# Fitting a helical minibinder to thioredoxin-like protein YLS8

This site on thioredoxin-like protein YLS8 posed a problem of mixed chemistry. Aromatic rings and methionines, which favor being covered, lay among acids, amides and lysines, which need polar partners when they give up water. A binder had to accommodate both kinds of group on one face.

Target sequence: MSYLLPHLHSGWAVDQSILAEEERLVVIRFGHDWDETCMQMDEVLASVAETIKNFAVIYLVDITEVPDFNTMYELYDPSTVMFFFRNKHIMIDLGTGNNNKINWALKDKQEFIDIIETVYRGARKGRGLVIAPKDYSTKYRY

Starting minibinder, 81 residues: PLTPEAEREIRRRLREALAEEERRLLDAGIPDPEFDLYFFMFEFARLAVREYGFTEPDYIQLLPALREVLAEHLAAFRRRQ

The starting design met the target with its second and third helices. Each step below altered the incumbent, meaning the best design up to that point, and was judged against it. All structures and outcomes were computed, and none was tested in the laboratory.

## 1. Leucine in place of Glu56

With leucine in place of Glu56, in helix 3, the design was predicted to bind far more weakly. The glutamate had rested against the target's Trp12. Leucine might seem a natural partner for that ring, but the variant could not be placed reliably on the target, leaving no new contacts to inspect. The incumbent stayed.

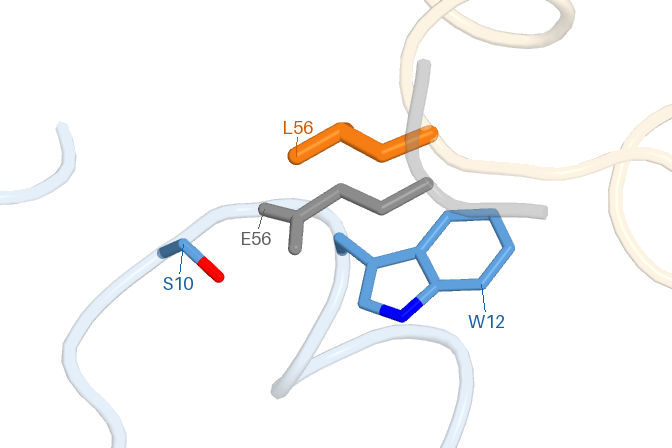
Leucine (orange) in place of the binder's Glu56 (gray), with the target's Ser10 and Trp12 in blue. Throughout, dashed lines are the polar contacts of just the one model drawn; only those that persist from model to model count as bonds in the text.

## 2. Methionine in place of Leu70

Methionine in place of Leu70 left predicted binding about the same and was not kept. This helix 3 leucine only grazed the target's Met72, and methionine found no lasting contact, so there was probably little at stake.

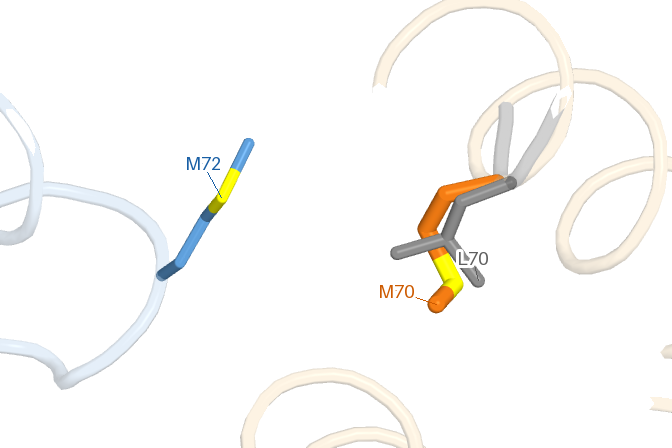
Methionine in place of the binder's Leu70, with the target's Met72.

## 3. Tryptophan in place of Glu56

Tryptophan in place of Glu56 was expected to hurt severely. Whereas glutamate had lain against the target's Trp12, this variant had no dependable bound arrangement. Offering one aromatic ring to another did not ensure a fit, and glutamate remained.

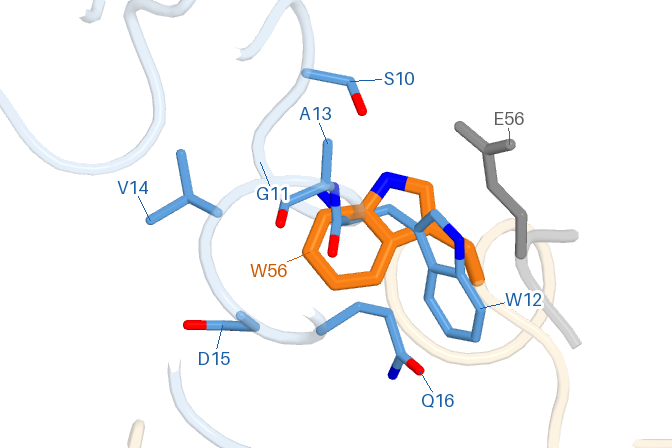
Tryptophan in place of the binder's Glu56, overlaid on the earlier design's pose beside target residues Ser10 through Gln16.

## 4. Valine in place of Arg46

Valine in place of Arg46, in helix 2, was predicted to impair binding greatly and was dropped. Arginine had lain against the target's Asp15, Ile18, Leu19 and Asn87, forming a salt bridge with Asp15 and hydrogen bonds to the side chain and backbone of Asn87. Short, nonpolar valine could supply neither the reach nor the polar bonds, which may be why no credible complex emerged.

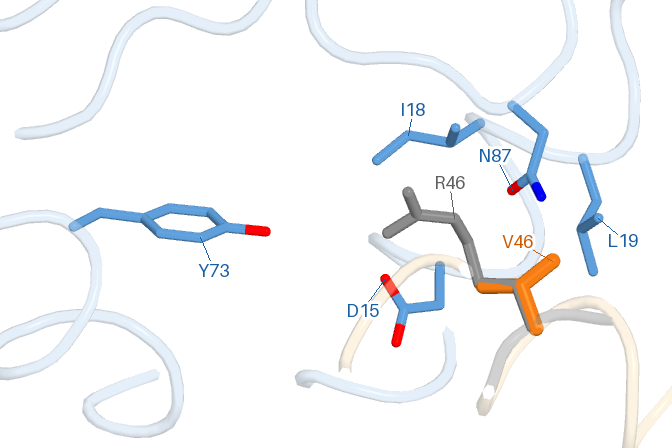
Valine in place of the binder's Arg46, superimposed on the earlier pose with the target's Asp15, Ile18, Leu19, Tyr73 and Asn87.

## 5. Glutamine in place of Asp36

With glutamine in place of Asp36, the design was predicted to bind more tightly and became the incumbent. The helix 2 aspartate had made no consistent contact, whereas glutamine touched the target's Met91 and hydrogen-bonded to its Asn100. The extra length and neutral amide probably suited these neighbors.

Elsewhere, the binder's Ile30, Phe39 and Glu43 gained contact with the target's Met91, Asn100 and Asn87, respectively, while its Arg50 lost a salt bridge to the target's Glu22.

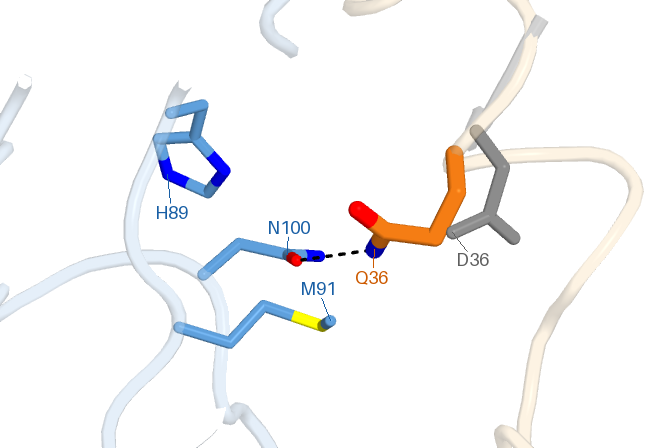
Glutamine in place of the binder's Asp36, with the target's His89, Met91 and Asn100.

## 6. Arginine in place of Val49

Arginine in place of Val49 was expected to hurt, so valine stayed in helix 2. Arginine preserved valine's contact with the target's Trp12 and added hydrogen bonds to that residue's backbone and to nearby Gln16. The binder's Arg50 also regained its salt bridge, but its Glu43 and Tyr59 lost packing against the target's Asn87 and Gly11, respectively. Accommodating the longer side chain may have cost more than the new bonds repaid.

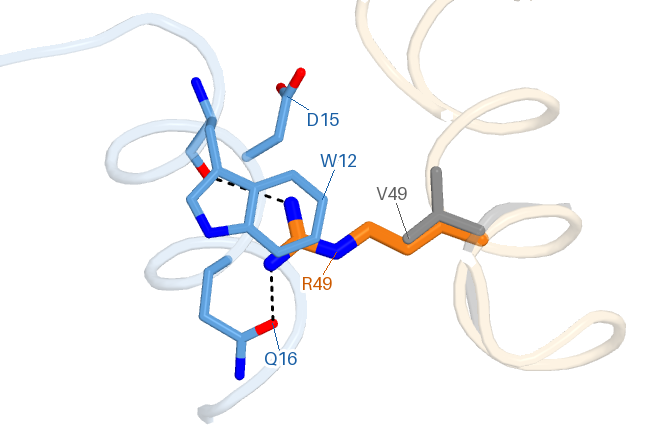
Arginine in place of the binder's Val49, with the target's Trp12, Asp15 and Gln16.

## 7. Leucine in place of Glu56

Leucine in place of Glu56, now in a binder carrying Gln36, was again predicted to impair binding greatly and was discarded. This time a complex could be modelled, with leucine against the target's Trp12 as glutamate had been. The contacts did not explain the loss.

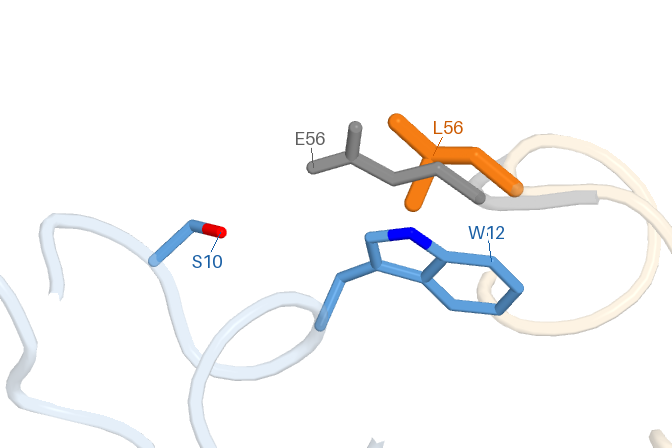
Leucine in place of the binder's Glu56, with the target's Ser10 and Trp12.

## 8. Tyrosine in place of Glu56

The variant with tyrosine in place of Glu56 was predicted to bind much more weakly, although contact with the target's Trp12 persisted. Leucine, tryptophan and tyrosine all removed a negative charge, so the carboxylate may have mattered in a way the contacts did not reveal. Glutamate was retained.

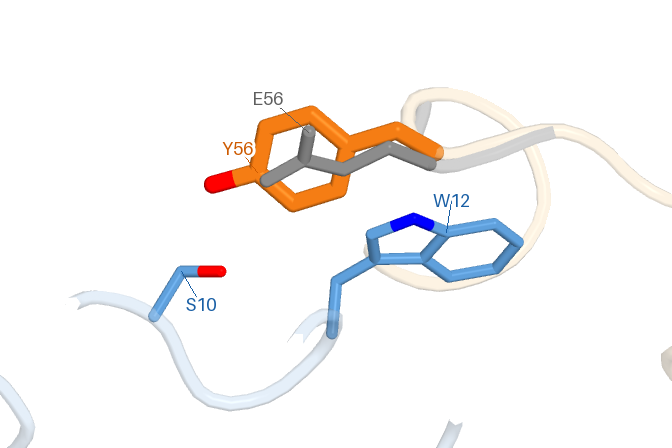
Tyrosine in place of the binder's Glu56, with the target's Ser10 and Trp12.

## 9. Arginine in place of Tyr38

Arginine in place of Tyr38, in helix 2, was predicted to improve binding. Like tyrosine, it leaned on the target's Met72, but it also hydrogen-bonded to that residue's backbone and formed a salt bridge with the target's Glu74. Its hydrocarbon stem apparently preserved the packing while its charged tip found polar partners. The mutation joined Gln36 in the incumbent.

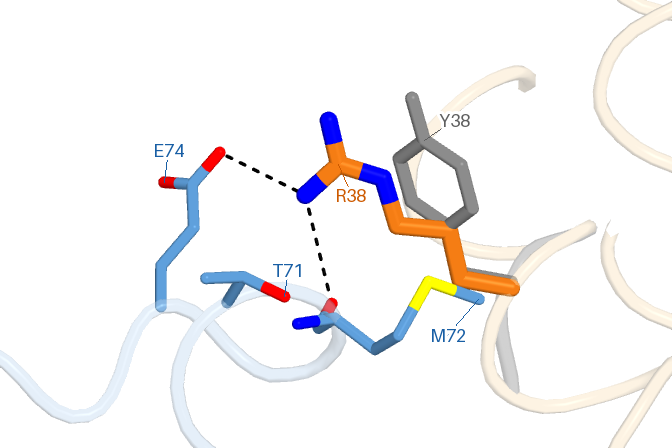
Arginine in place of the binder's Tyr38, with the target's Thr71, Met72 and Glu74.

## 10. Phenylalanine in place of Leu2

Phenylalanine in place of Leu2 was expected to make little difference and was not adopted. Neither side chain engaged the target from this loop near the binder's amino terminus.

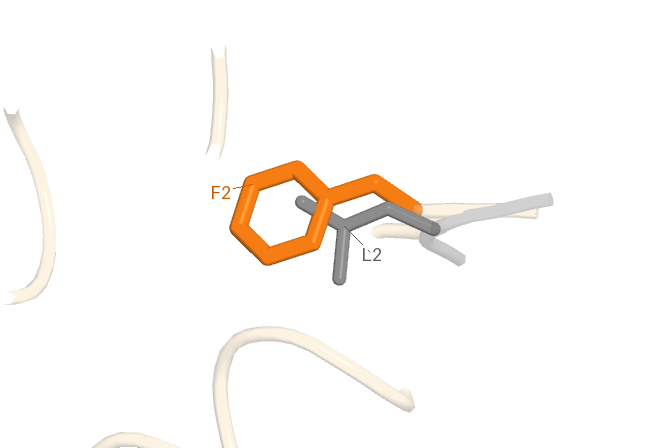
Phenylalanine in place of the binder's Leu2, with no target residue near enough to draw.

## 11. Tyrosine in place of Arg46

Putting tyrosine in place of Arg46 was expected to hurt badly. The ring lay against the target's Asp15, Gln16 and Leu19, but arginine's salt bridge to Asp15 and hydrogen bonds to Asn87 were gone. The binder's Tyr59 also lost its bond to the target's Gly11 backbone, amid other gains and losses. Together with step 4, this suggested that the position needed arginine's polar chemistry as well as its bulk. The incumbent stood.

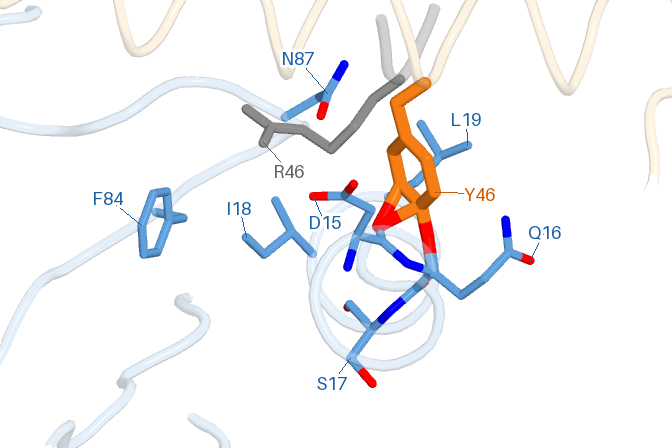
Tyrosine in place of the binder's Arg46, with target residues including Asp15, Gln16, Leu19 and Asn87.

## 12. Glutamate in place of Phe35

Glutamate in place of Phe35, in helix 2, had little predicted effect and was set aside. The ring had touched the target's Tyr73, Glu74 and Asn100. Glutamate hydrogen-bonded to Asn100 but brought its negative charge near Glu74, while the binder's Arg50 recovered its salt bridge. These gains and penalties may have roughly cancelled.

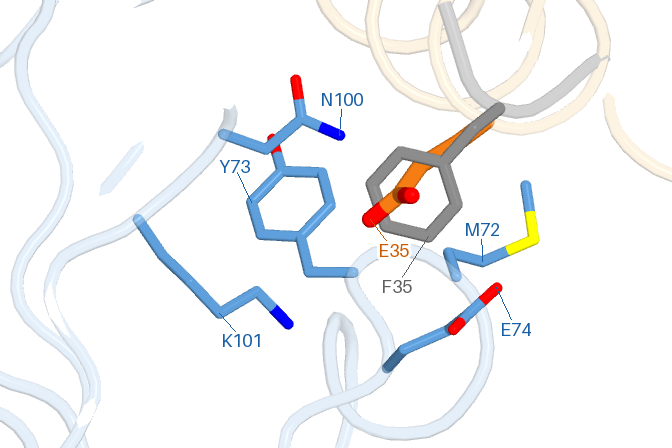
Glutamate in place of the binder's Phe35, with target residues including Tyr73, Glu74 and Asn100.

## 13. Arginine in place of Phe39

With arginine in place of Phe39, the design was predicted to bind about as well as the incumbent, which stayed. From helix 2, phenylalanine had reached the target's Tyr73, Met82, His89 and Asn100, of which arginine kept only His89. The binder's Gln36 also lost touch with the target's Met91. Tolerance of these losses suggested that the ring was dispensable.

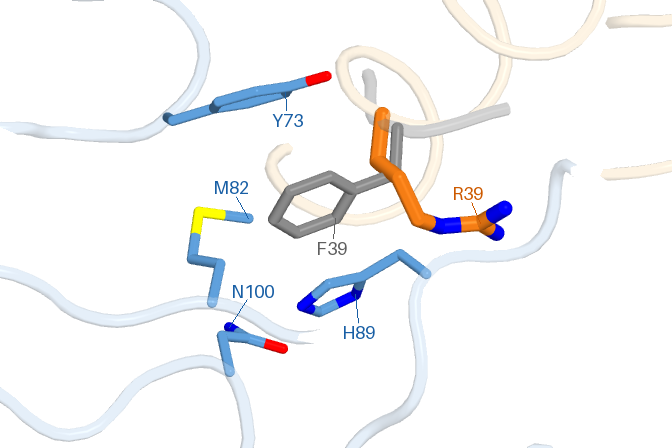
Arginine in place of the binder's Phe39, with the target's Tyr73, Met82, His89 and Asn100.

## 14. Tyrosine in place of Arg50

Tyrosine in place of Arg50 was expected neither to help nor to hurt, and was not carried forward. The helix 2 arginine only brushed the target's Leu19 in the incumbent. Tyrosine settled more fully against that leucine, apparently for little net return.

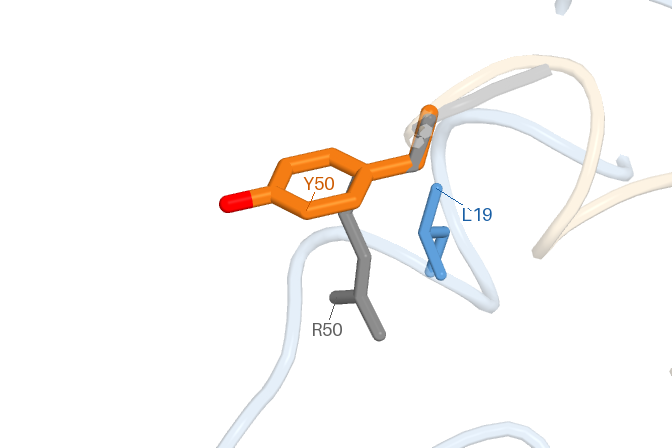
Tyrosine in place of the binder's Arg50, with the target's Leu19.

## 15. Serine in place of Tyr59

Serine in place of Tyr59, in helix 3, was predicted to impair binding severely and was rejected. Tyrosine had covered the target's Gly11, Trp12 and Asp15 while hydrogen-bonding to Asp15 and the Gly11 backbone. The variant had no trustworthy placement on the target. Serine retained a hydroxyl, but without the ring it probably could neither fill the space nor reach those partners.

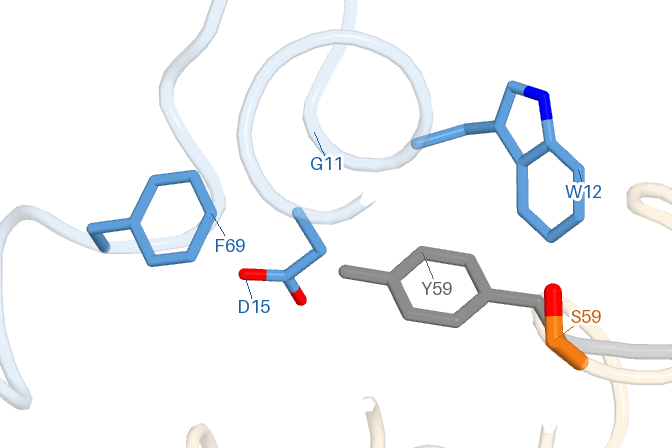
Serine in place of the binder's Tyr59, overlaid on the earlier pose with the target's Gly11, Trp12, Asp15 and Phe69.

## 16. Lysine in place of Arg38

Lysine in place of Arg38 left expected binding essentially unchanged. It still touched the target's Met72, but lacked arginine's backbone hydrogen bond there and its salt bridge to the target's Glu74. Positive charge in this region may therefore have mattered more than those particular bonds. Arginine stayed.

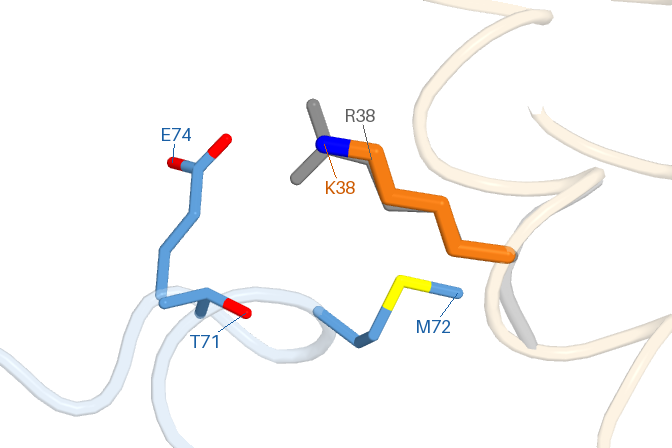
Lysine in place of the binder's Arg38, with the target's Thr71, Met72 and Glu74.

## 17. Serine in place of Met41

Serine in place of Met41, in helix 2, was predicted to be roughly neutral and was not kept. Methionine had rested on the target's Met72, which serine scarcely reached, while the binder's Arg50 again paired with the target's Glu22. Other binder side chains may have covered Met72 well enough.

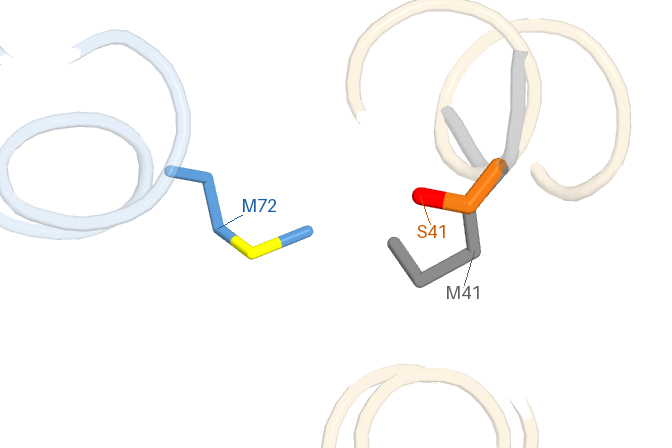
Serine in place of the binder's Met41, with the target's Met72.

## 18. Valine in place of Phe39 and isoleucine in place of Leu63

Valine in place of Phe39, together with isoleucine in place of Leu63, was predicted to improve binding, and both entered the incumbent. Valine kept contact with the target's Tyr73 and His89 but gave up Met82 and Asn100. Position 63, in the binder's helix 3, had no persistent target contact before or after.

The binder's Phe35 now reached the target's Met82 and Lys101, perhaps reflecting useful repacking. Against that, its Asp32 came near the like-charged Glu74 of the target, and its Arg67 lost a hydrogen bond to the target's Asp68 backbone. Neither mutation was tried alone, so neither could take the credit.

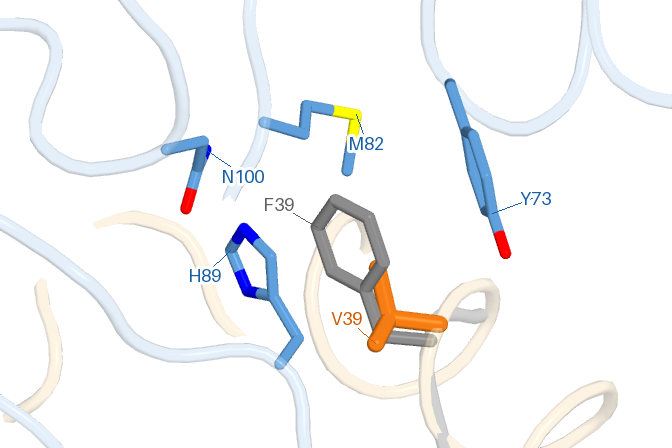
Valine in place of the binder's Phe39, with the target's Tyr73, Met82, His89 and Asn100.

## 19. Valine in place of Ile30

With valine in place of Ile30, predicted binding hardly moved. Either side chain reached the target's Met91 from this binder loop, suggesting that isoleucine's extra carbon contributed little. The incumbent was unchanged.

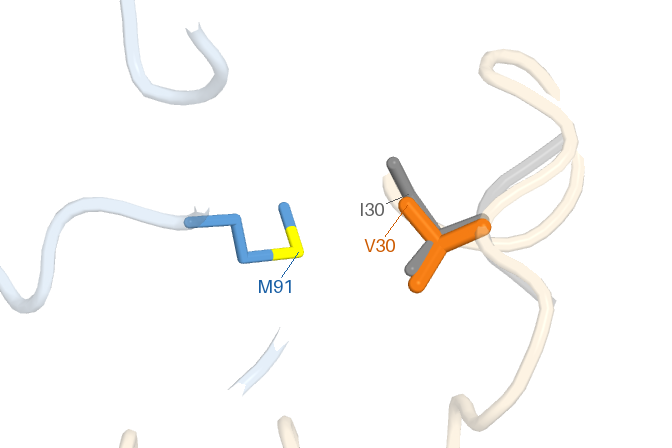
Valine in place of the binder's Ile30, with the target's Met91.

## The resulting design

The best design overall came from step 18 and carried Gln36, Arg38, Val39 and Ile63. It was predicted to bind far more tightly than the start, with a confidently modelled interface.

Final sequence: PLTPEAEREIRRRLREALAEEERRLLDAGIPDPEFQLRVFMFEFARLAVREYGFTEPDYIQLIPALREVLAEHLAAFRRRQ

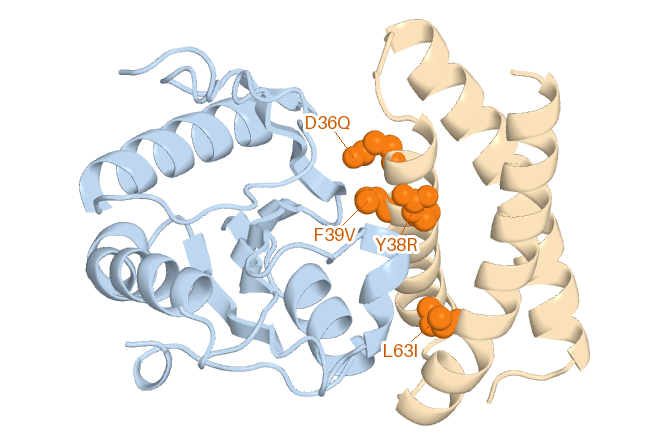
The whole final complex, with the target in pale blue, the binder in pale orange and side chains that differ from the start as orange spheres.

## What this target asked of a binder

The predictions most strongly favored preserving the binder's Arg46, Tyr59 and Glu56, all facing the target helix that bears Trp12 and Asp15. Position 46 called for a long, positive hydrogen-bond donor linking the target's Asp15 and Asn87, and position 59 for a ring that carried a hydroxyl to the target's Gly11 and Asp15. Glutamate was preferred at 56 over every replacement tried, for reasons that remained unclear.

Along binder helix 2, the predictions favored a neutral amide at 36, reaching the target's Met91 and Asn100, and a positive side chain at 38, near the target's Met72 and Glu74. Compact valine was preferred to arginine at 49, while valine at 39 and isoleucine at 63 were supported only as a pair. The binder's Phe42 lay against the target's Phe69, Met72 and Tyr73, but its importance was never tested. Binder positions 2, 30, 35, 41, 50 and 70 tolerated the mutations tried.

The changes to avoid, by these predictions, were removing the charge at 46 or 56, shortening the side chain at 59, and putting a long, charged residue at 49. Added contacts did not by themselves ensure tighter predicted binding, and the favored designs made their gains while leaving the arrangement around the target's Trp12 and Asp15 intact.